Target, a Streptomyces carboxymuconolactone decarboxylase family protein: MPPVRRPSPTLSLASLLTRLRFGRVLAPVSAVGRHPRVLRTLYRLETGAQRWNSLDPALKHLAVMAAAVRINCSWCLDFGHWHAERLGLPMEKIRHVPVWREHRRLFSHRETLVLEYAEAMCETPPRVGDGLVAALRDELGERALVELTAMISLENLRSRTYLALGLTSQGFSADCAVPPLPVRRGPNPEETP

Starting design, a 63-residue minibinder: MLTRKEQVLKFVYDAYLKYFKQFIEENGTIEEDTFEDDTEFYLLFLEDFKDNADDFVESLDGV

Folding the sequences together gives this model.
């Protein structure tokens, strides 16, 4: 998308705030901020979501990354990897999310359920079975399950919005001490879907 | 002497006022709805700052 010629005060402030908070202006701010009310509403949602506190942040981030992989939002994968490292999360687990089925030993049973759930929720239509929901309720409790579900839905919103608006990697993960794994292009016909 | 958190707050407030001034200069006016939306966005920053002040403070020296 071309640069905004006459940014609103909201867009200008949002650009500054992301530069201050994250070290650079986030590309989603420029793209979404062409509609200041949408930007403001999404910012309100994000600030509210940061206060959700019933789900382990490491589990939350695994789910977010799994959703971003399935939707193929390269901006989300780039930022998400960097942000996880900044948060001090287990980066060997985070970096293996795209290939987690080939590296199951890295993940606990609980983490495996979370990854499966995130993938199921990203299908069209969603393929969330009653058994998986029941297992997650037993593992996490209802409050954490609701938060997990909401977080995956929020990542669907982010990833679909950013992808549709043409956003790509912004180079956040290039500075990480633990680099992302190379991303495979498209489905591999020799592996199950 | 301002604390580092107070320095961030002042910096952002001054920037916000500057952006308002620039917008008015370029467009000649602000609609009532736009003014309310922009003010509410600044208030959302204040909430974000309460939760994430260390991120903003850490980056202050880079601006």
């Amino acid at each position: 998308m071309p640069p905004v010629r006459r940014p609103s005060p909201t867009l200008s402030l949002a650009s500054l705030l992301t530069r201050l908070r994250f070290g650079r202006v986030l590309a989603p701010v420029s793209a979404v901020g062409r509609h200041p009310r949408v930007l403001r509403t999404l910012y309100r949602l994000e600030t509210g979501a940061q206060r959700w506190n019933s789900l382990d942040p490491a589990l939350k981030h695994l789910a977010v990354m799994a959703a971003a992989v399935r939707i193929n939002c390269s901006w989300c994968l780039d930022f998400g990897h960097w942000h996880a490292e900044r948060l001090g999360l287990p980066m060997e687990k985070i970096r293996h999310v795209p290939v987690w089925r080939e590296h199951r030993r890295l993940f606990s049973h609980r983490e495996t359920l979370v990854l499966e759930y995130a993938e199921a929720m990203c299908e069209t239509p969603p393929r969330v079975g009653d058994g998986l929901v029941a297992a997650l309720r037993d593992e996490l409790g209802e409050r954490a399950l609701v938060e997990l579900t909401a977080m995956i839905s929020l990542e669907n919103l982010r990833s679909r919005t950013y992808l549709a608006l043409g956003l790509t990697s912004q180079g956040f993960s290039a500075d990480c001490a633990v680099p992302p794994l190379p991303v495979r292009r498209g489905p591999n016909p020799e592996e199950t879907p | 002497m301002l604390t580092r958190k107070e320095q961030v707050l002042k910096f952002v407030y001054d920037a916000y006022l500057k952006y308002f001034k620039q917008f008015i200069e370029e467009n000649g006016t602000i609609e009532e709805d736009t003014f309310e939306d922009d003010t509410e966005f600044y208030l959302l920053f204040l909430e974000d700052f309460k939760d994430n002040a260390d991120d903003f403070v850490e980056s202050l020296d880079g601006v």

The site was mostly helical, with a nonpolar strip formed by the target's P9, L13, A14, L16, L17, L20 and Y43. Target arginines R21, R37, R40, R44, R51 and R86 bordered it. The binder's first helix laid mainly aromatic side chains on the strip, while its second supplied both nonpolar residues and acids facing the arginines.

Nothing was measured in the lab: structures and outcomes alike were computed. Each candidate made two swaps in the baseline, the best binder design up to that point, and was compared with it.

The first candidate combined E40→F and L44→V in the second helix. E40 had formed salt bridges with the target's R40 and R44, and L44 had rested against those arginines and Y43. Predicted binding was greatly reduced, and no reliable bound pose emerged. Losing a charge pairing and shortening a nonpolar side chain could both have contributed.

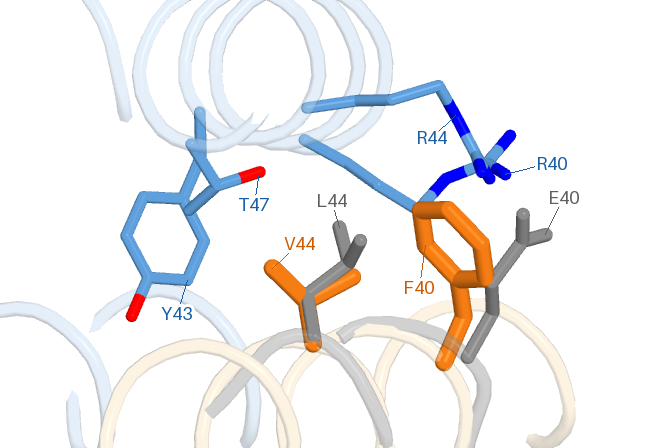
L44→V and E40→F laid onto the earlier pose, with old side chains gray, new ones orange, and target R40, Y43, R44 and T47 blue. Throughout, dashed lines are the polar contacts of just the one model drawn; the description keeps to bonds found in a majority of the models.

E40→D shortened that same acid, while V63→M changed the binder's last residue, which had touched target L20. Predicted binding was essentially unchanged, and the baseline stayed. D40 kept both salt bridges, and M63 reached target R19 as well as L20. Either length of acid seemed acceptable at position 40.

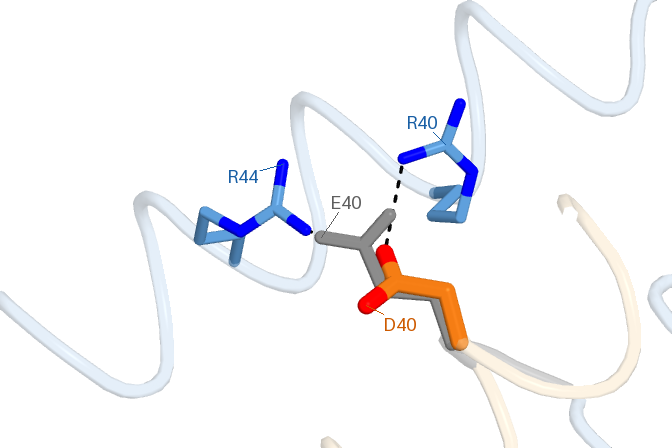
E40→D beside the target's R40 and R44.

Next came D48→P with F56→L. D48 had paired with the target's R21, hydrogen-bonded to Y43 and touched T47; F56 had covered target L17, L20 and R21. The calculation strongly disfavored this candidate and could not place it with confidence. Proline lacks the backbone hydrogen a helix relies on and may have distorted the second helix, though losing the ring at 56 could also have mattered.

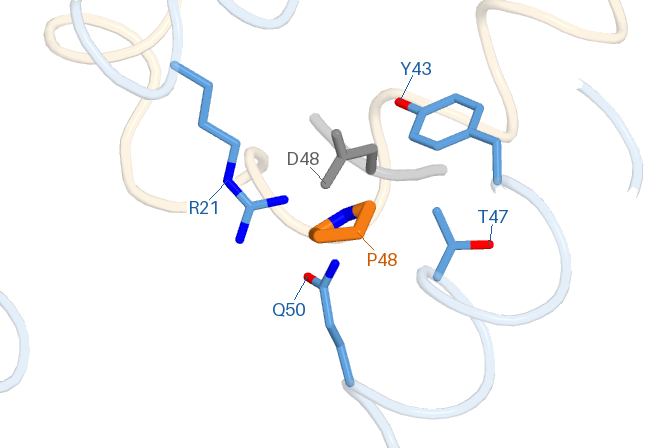
D48→P laid onto the earlier pose, with target R21, Y43, T47 and Q50.

F45→M replaced a ring lying against target L17, and E47→W replaced an acid that only grazed target R51. Predicted affinity decreased sharply, leaving the complex uncertain. Flexible methionine may have filled the space less well than a ring, but the tryptophan's effect could not be separated out.

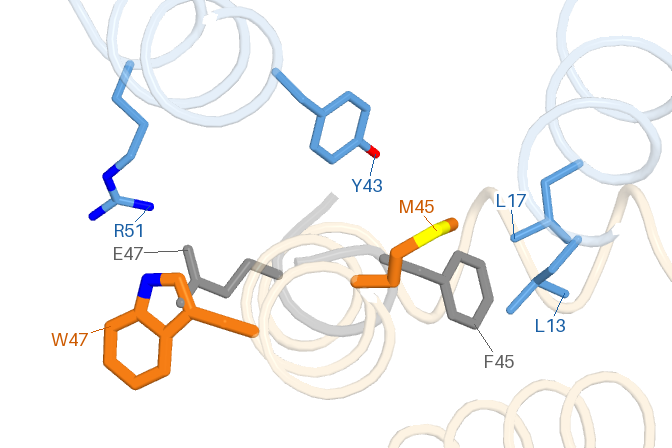
F45→M and E47→W with the target's L13, L17, Y43 and R51.

F23→H and F41→I altered one ring in each helix. F23 had met the target's S8 and P9, while F41 had sat among T10, L13, A14, R40 and Y43. By the model, this candidate was much less likely to bind, and it had no dependable pose. In this baseline, the surrounding residues apparently could not accommodate the pair.

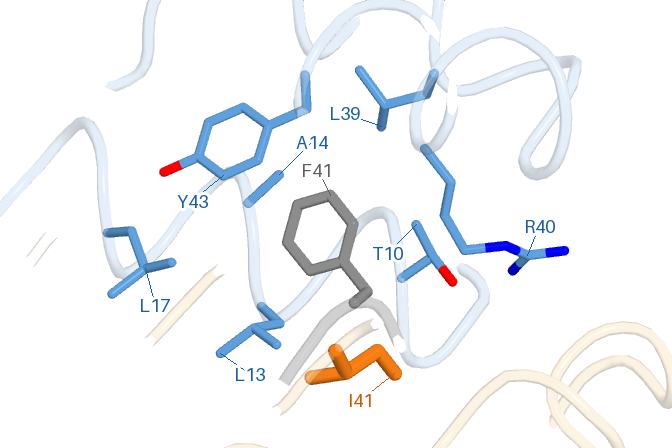
F41→I among target T10, L13, A14, L17, L39, R40 and Y43.

Another candidate used F45→W and E47→Y, at the positions lying on target L17 and skirting R51. The calculation showed no clear preference, so neither swap was kept. W45 still met L17 and Y47 remained peripheral, while binder D37 and D51 lost packing against target R40 and R51, respectively. Position 45 appeared to have room for a larger ring.

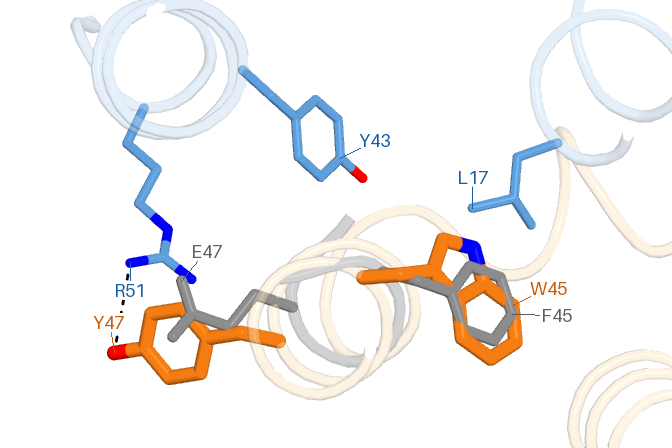
F45→W and E47→Y with the target's L17, Y43 and R51.

L44→Y and D48→E enlarged residues one helical turn apart. L44 had contacted target R40, Y43 and R44, and D48 had engaged R21, Y43 and T47. The pair was predicted to impair binding severely, with no trustworthy arrangement of the chains. Crowding around target Y43 was one possible cause.

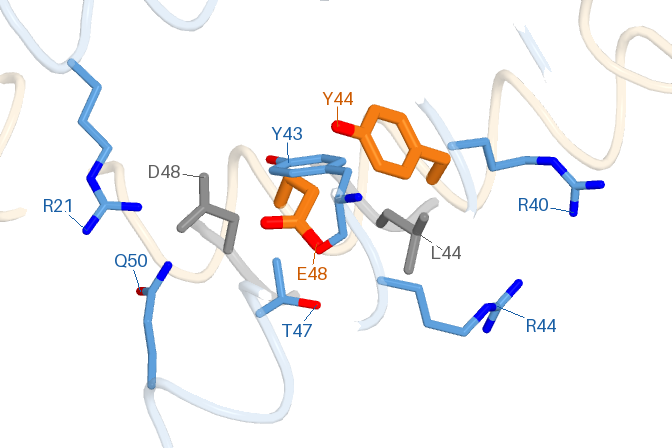
D48→E and L44→Y laid onto the earlier pose, with target R21, R40, Y43, R44, T47 and Q50.

Toward the end of the second helix, F56→Y was paired with S59→N. F56 had lain over target L17, L20 and R21, and S59 had touched L20 and hydrogen-bonded to its backbone. Predicted affinity increased greatly, and this became the baseline. Y56 kept L20 and R21 but left L17; N59 kept the backbone bond and also reached target G23.

Distant contacts shifted too. Binder T34, D37 and F41 gained target P9, T10 and L39, respectively, while binder Y19, F20 and D37 lost packing with L16, P9 and R37. The binder may have settled a little differently as a whole, and neither swap could be credited alone.

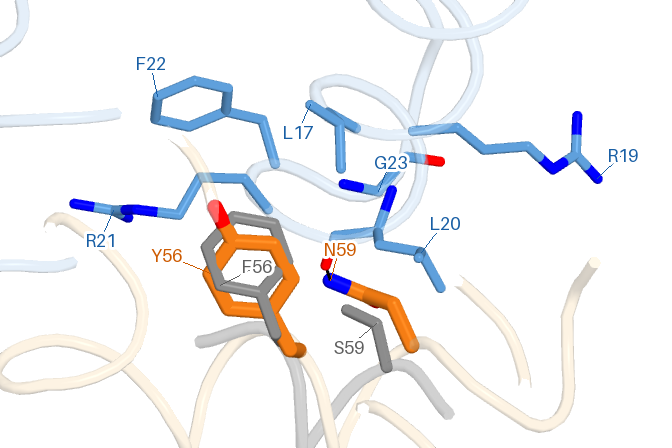
S59→N and F56→Y beside target L17, R19, L20, R21, F22 and G23.

D48→W and D55→M then replaced two acids that had both paired with target R21, D55 also bridging to R86. The candidate was heavily disfavored by the calculation, and its placement was unresolved. Removing both charge partners of R21 was a plausible cause, as was the bulk of tryptophan.

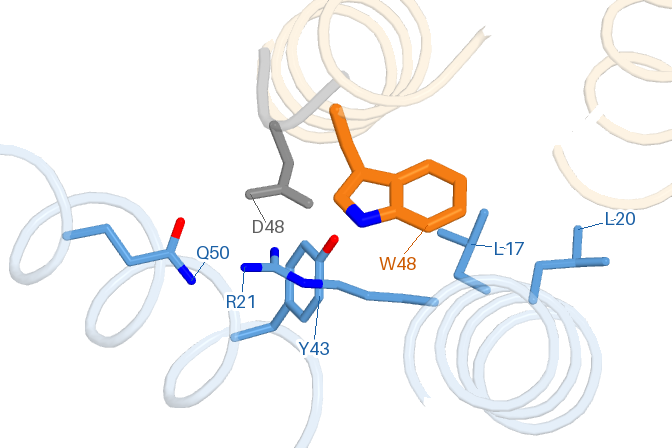
D48→W with the target's L17, L20, R21, Y43 and Q50.

F23→H and F41→I were applied again, now alongside Y56 and N59. Here F23 had touched target P9, and F41 had contacted T10, L13, A14, L39, R40 and Y43. Predicted binding was greatly improved, and both swaps entered the baseline. H23 stayed on P9, and I41 retained L13, A14, R40 and Y43. Binder E36 and D37 gained salt bridges to target R37, while N59 lost target G23.

The smaller side chain at 41 may have let the nearby acids approach R37, although H23 could have contributed. The contacts did not explain why the same pair had fared so badly before, but the reversal showed that its effect depended on the changes at 56 and 59.

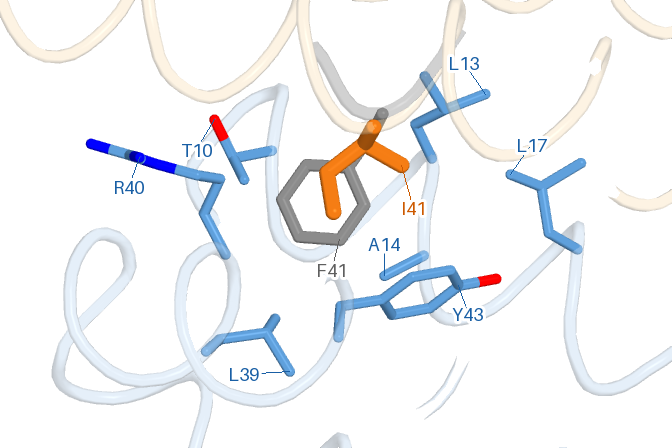
F41→I surrounded by target T10, L13, A14, L17, L39, R40 and Y43.

The next candidate carried D37→Q and Y56→E. D37 had touched target T10 and formed salt bridges with R37 and R40; Y56 had leaned on L20 and R21. Predicted affinity fell steeply. Q37 touched R40 and hydrogen-bonded to target R44, while E56 hardly reached the target. Binder D33 and E36 also lost contacts with R37. Weaker charge pairing and reduced cover over L20 were both likely costs.

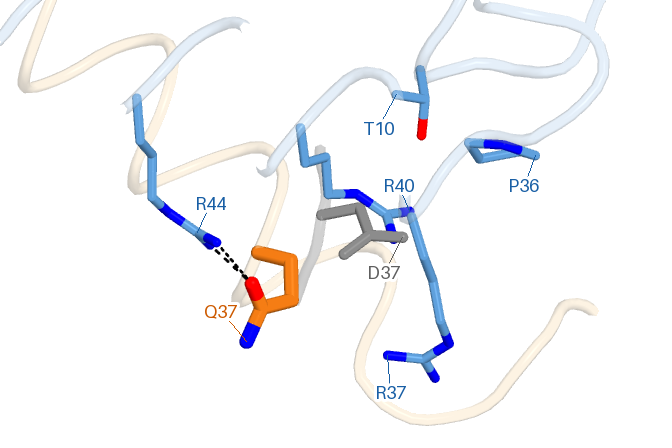
D37→Q near the target's T10, P36, R37, R40 and R44.

D37→E lengthened the acid bridging target R37 and R40, and L44→D put a charge where leucine had met Y43, R44 and T47. Predicted binding was reduced. E37 hydrogen-bonded to target T10 and touched R40 but made neither salt bridge. D44 paired with R44 and hydrogen-bonded to T47, leaving Y43. The new polar contacts apparently did not repay those given up.

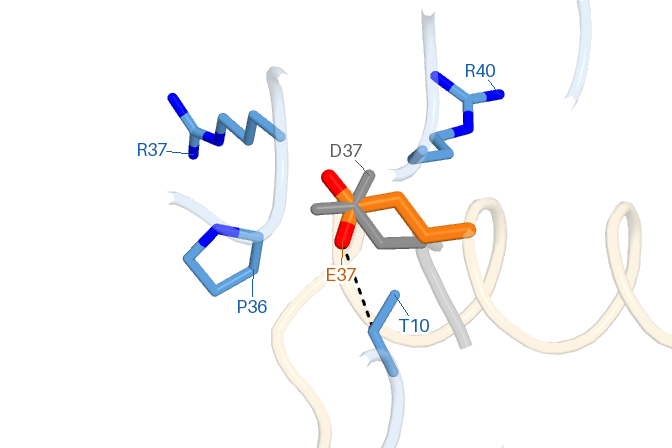
D37→E near the target's T10, P36, R37 and R40.

Y16→D removed a first-helix ring from target L13, and D48→S removed an acid paired with target R21. Predicted binding held about level, and the baseline was retained. D16 still touched L13, while S48 only brushed target R21 and Q50. Binder F20 and Y42 picked up target P9 and L13, respectively, perhaps compensating. The salt bridge from 48 thus looked dispensable, suggesting that earlier losses involving this position came from the replacement's shape or the accompanying swap.

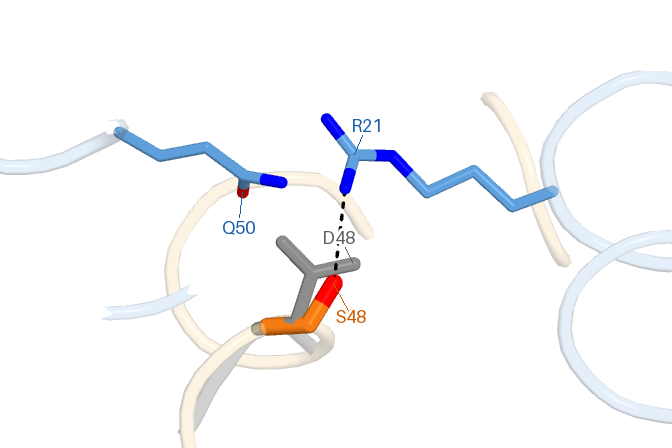
D48→S beside the target's R21 and Q50.

L44→D was also combined with Y56→M, replacing the leucine against target Y43, R44 and T47 and the ring against L20 and R21. The model made this candidate far less likely to bind. D44 contacted only T47, with a hydrogen bond, and M56 kept both of tyrosine's partners. Binder T34 and D37 lost some packing. Since L44→D had fared less badly with D37→E, methionine may have been a poor substitute for the ring despite its similar contacts.

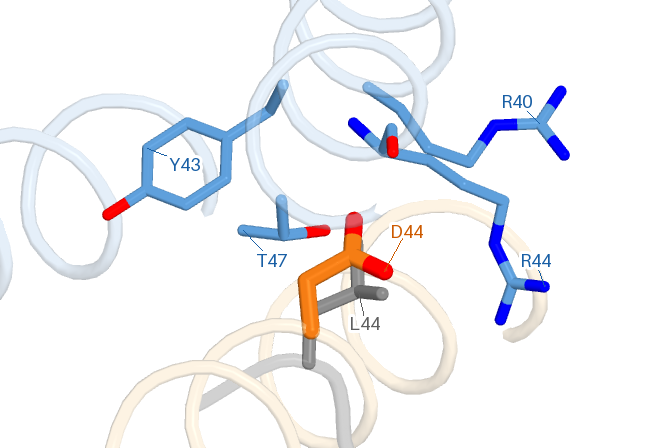
L44→D with target R40, Y43, R44 and T47.

E40→L and F45→W changed the acid bridging target R40 and R44 and the ring on L17. Together they were predicted to impair binding greatly. L40 touched R40 without either salt bridge, and W45 stayed on L17. Binder Y16, T34 and E36 lost contacts as well. Tryptophan at 45 had been tolerated earlier, so the missing charge was the likelier cause, though the baseline had since changed.

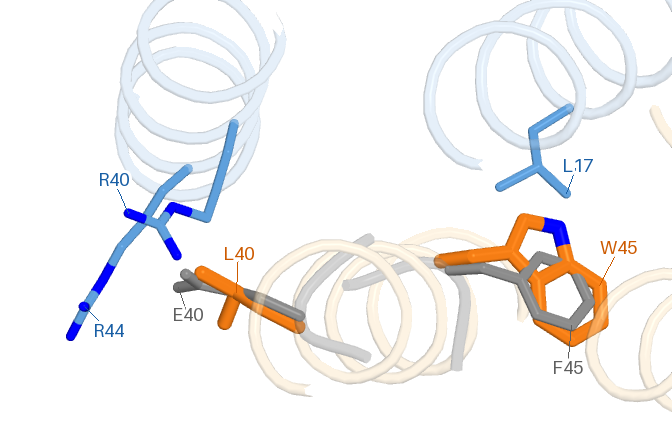
E40→L and F45→W with the target's L17, R40 and R44.

Y19→V trimmed a ring that had spanned target P9, S12 and L13, and E40→Y replaced the acid paired with R40 and R44. A large decrease in predicted affinity followed. V19 reached only P9; Y40 lay against both arginines and hydrogen-bonded to R44. Binder E36 again lost its bridge to target R37. Thinner packing from the first helix, loss of charge at 40, or both could have been responsible.

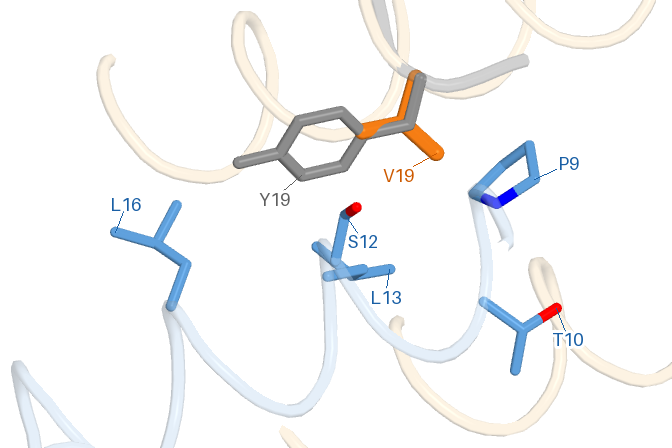
Y19→V with target P9, T10, S12, L13 and L16.

The best design overall carried F23→H, F41→I, F56→Y and S59→N. The calculation strongly favored it over the start, and its interface was modelled with confidence.

Final design: MLTRKEQVLKFVYDAYLKYFKQHIEENGTIEEDTFEDDTEIYLLFLEDFKDNADDYVENLDGV

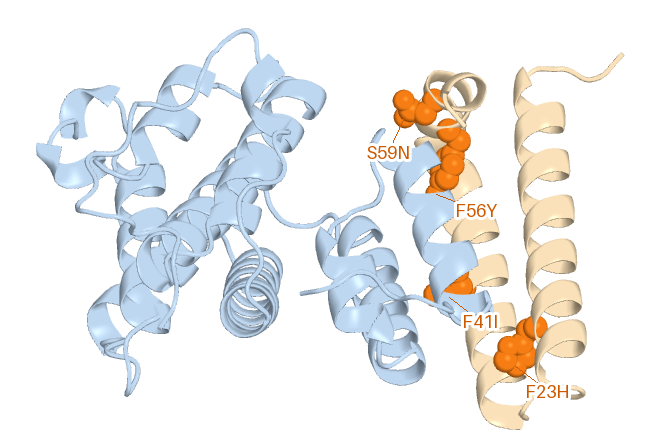
The whole final complex, with the target pale blue, the binder pale orange, and side chains that differ from the start as orange spheres.

The predictions favored a binder that covered the target's nonpolar strip and lined its arginine border with acids. Binder F11, V12, Y19, I41, L44, F45 and Y56 supplied most of that cover. The better candidates kept leucine at 44 and aromatic rings at 19, 45 and 56, with a polar residue at 59 bonding to the backbone of target L20. Histidine at 23 with isoleucine at 41 was favored only once Y56 and N59 were present.

Along the border, the predictions favored aspartate at binder position 37 and an acid at 40, facing target R37, R40 and R44. Binder D33 and E36 added salt bridges to R37, and D55 paired with target R21 and R86. Positions 16, 47, 48 and 63 each tolerated a change without a predicted gain.

The changes to avoid, by the model, were neutralizing 37 or 40, replacing L44, removing the rings at 19, 45 or 56, putting proline or a larger side chain at 48, and removing both acids facing target R21. Because every swap came with a partner, these single-position preferences remained inferences, and they could shift with the rest of the binder.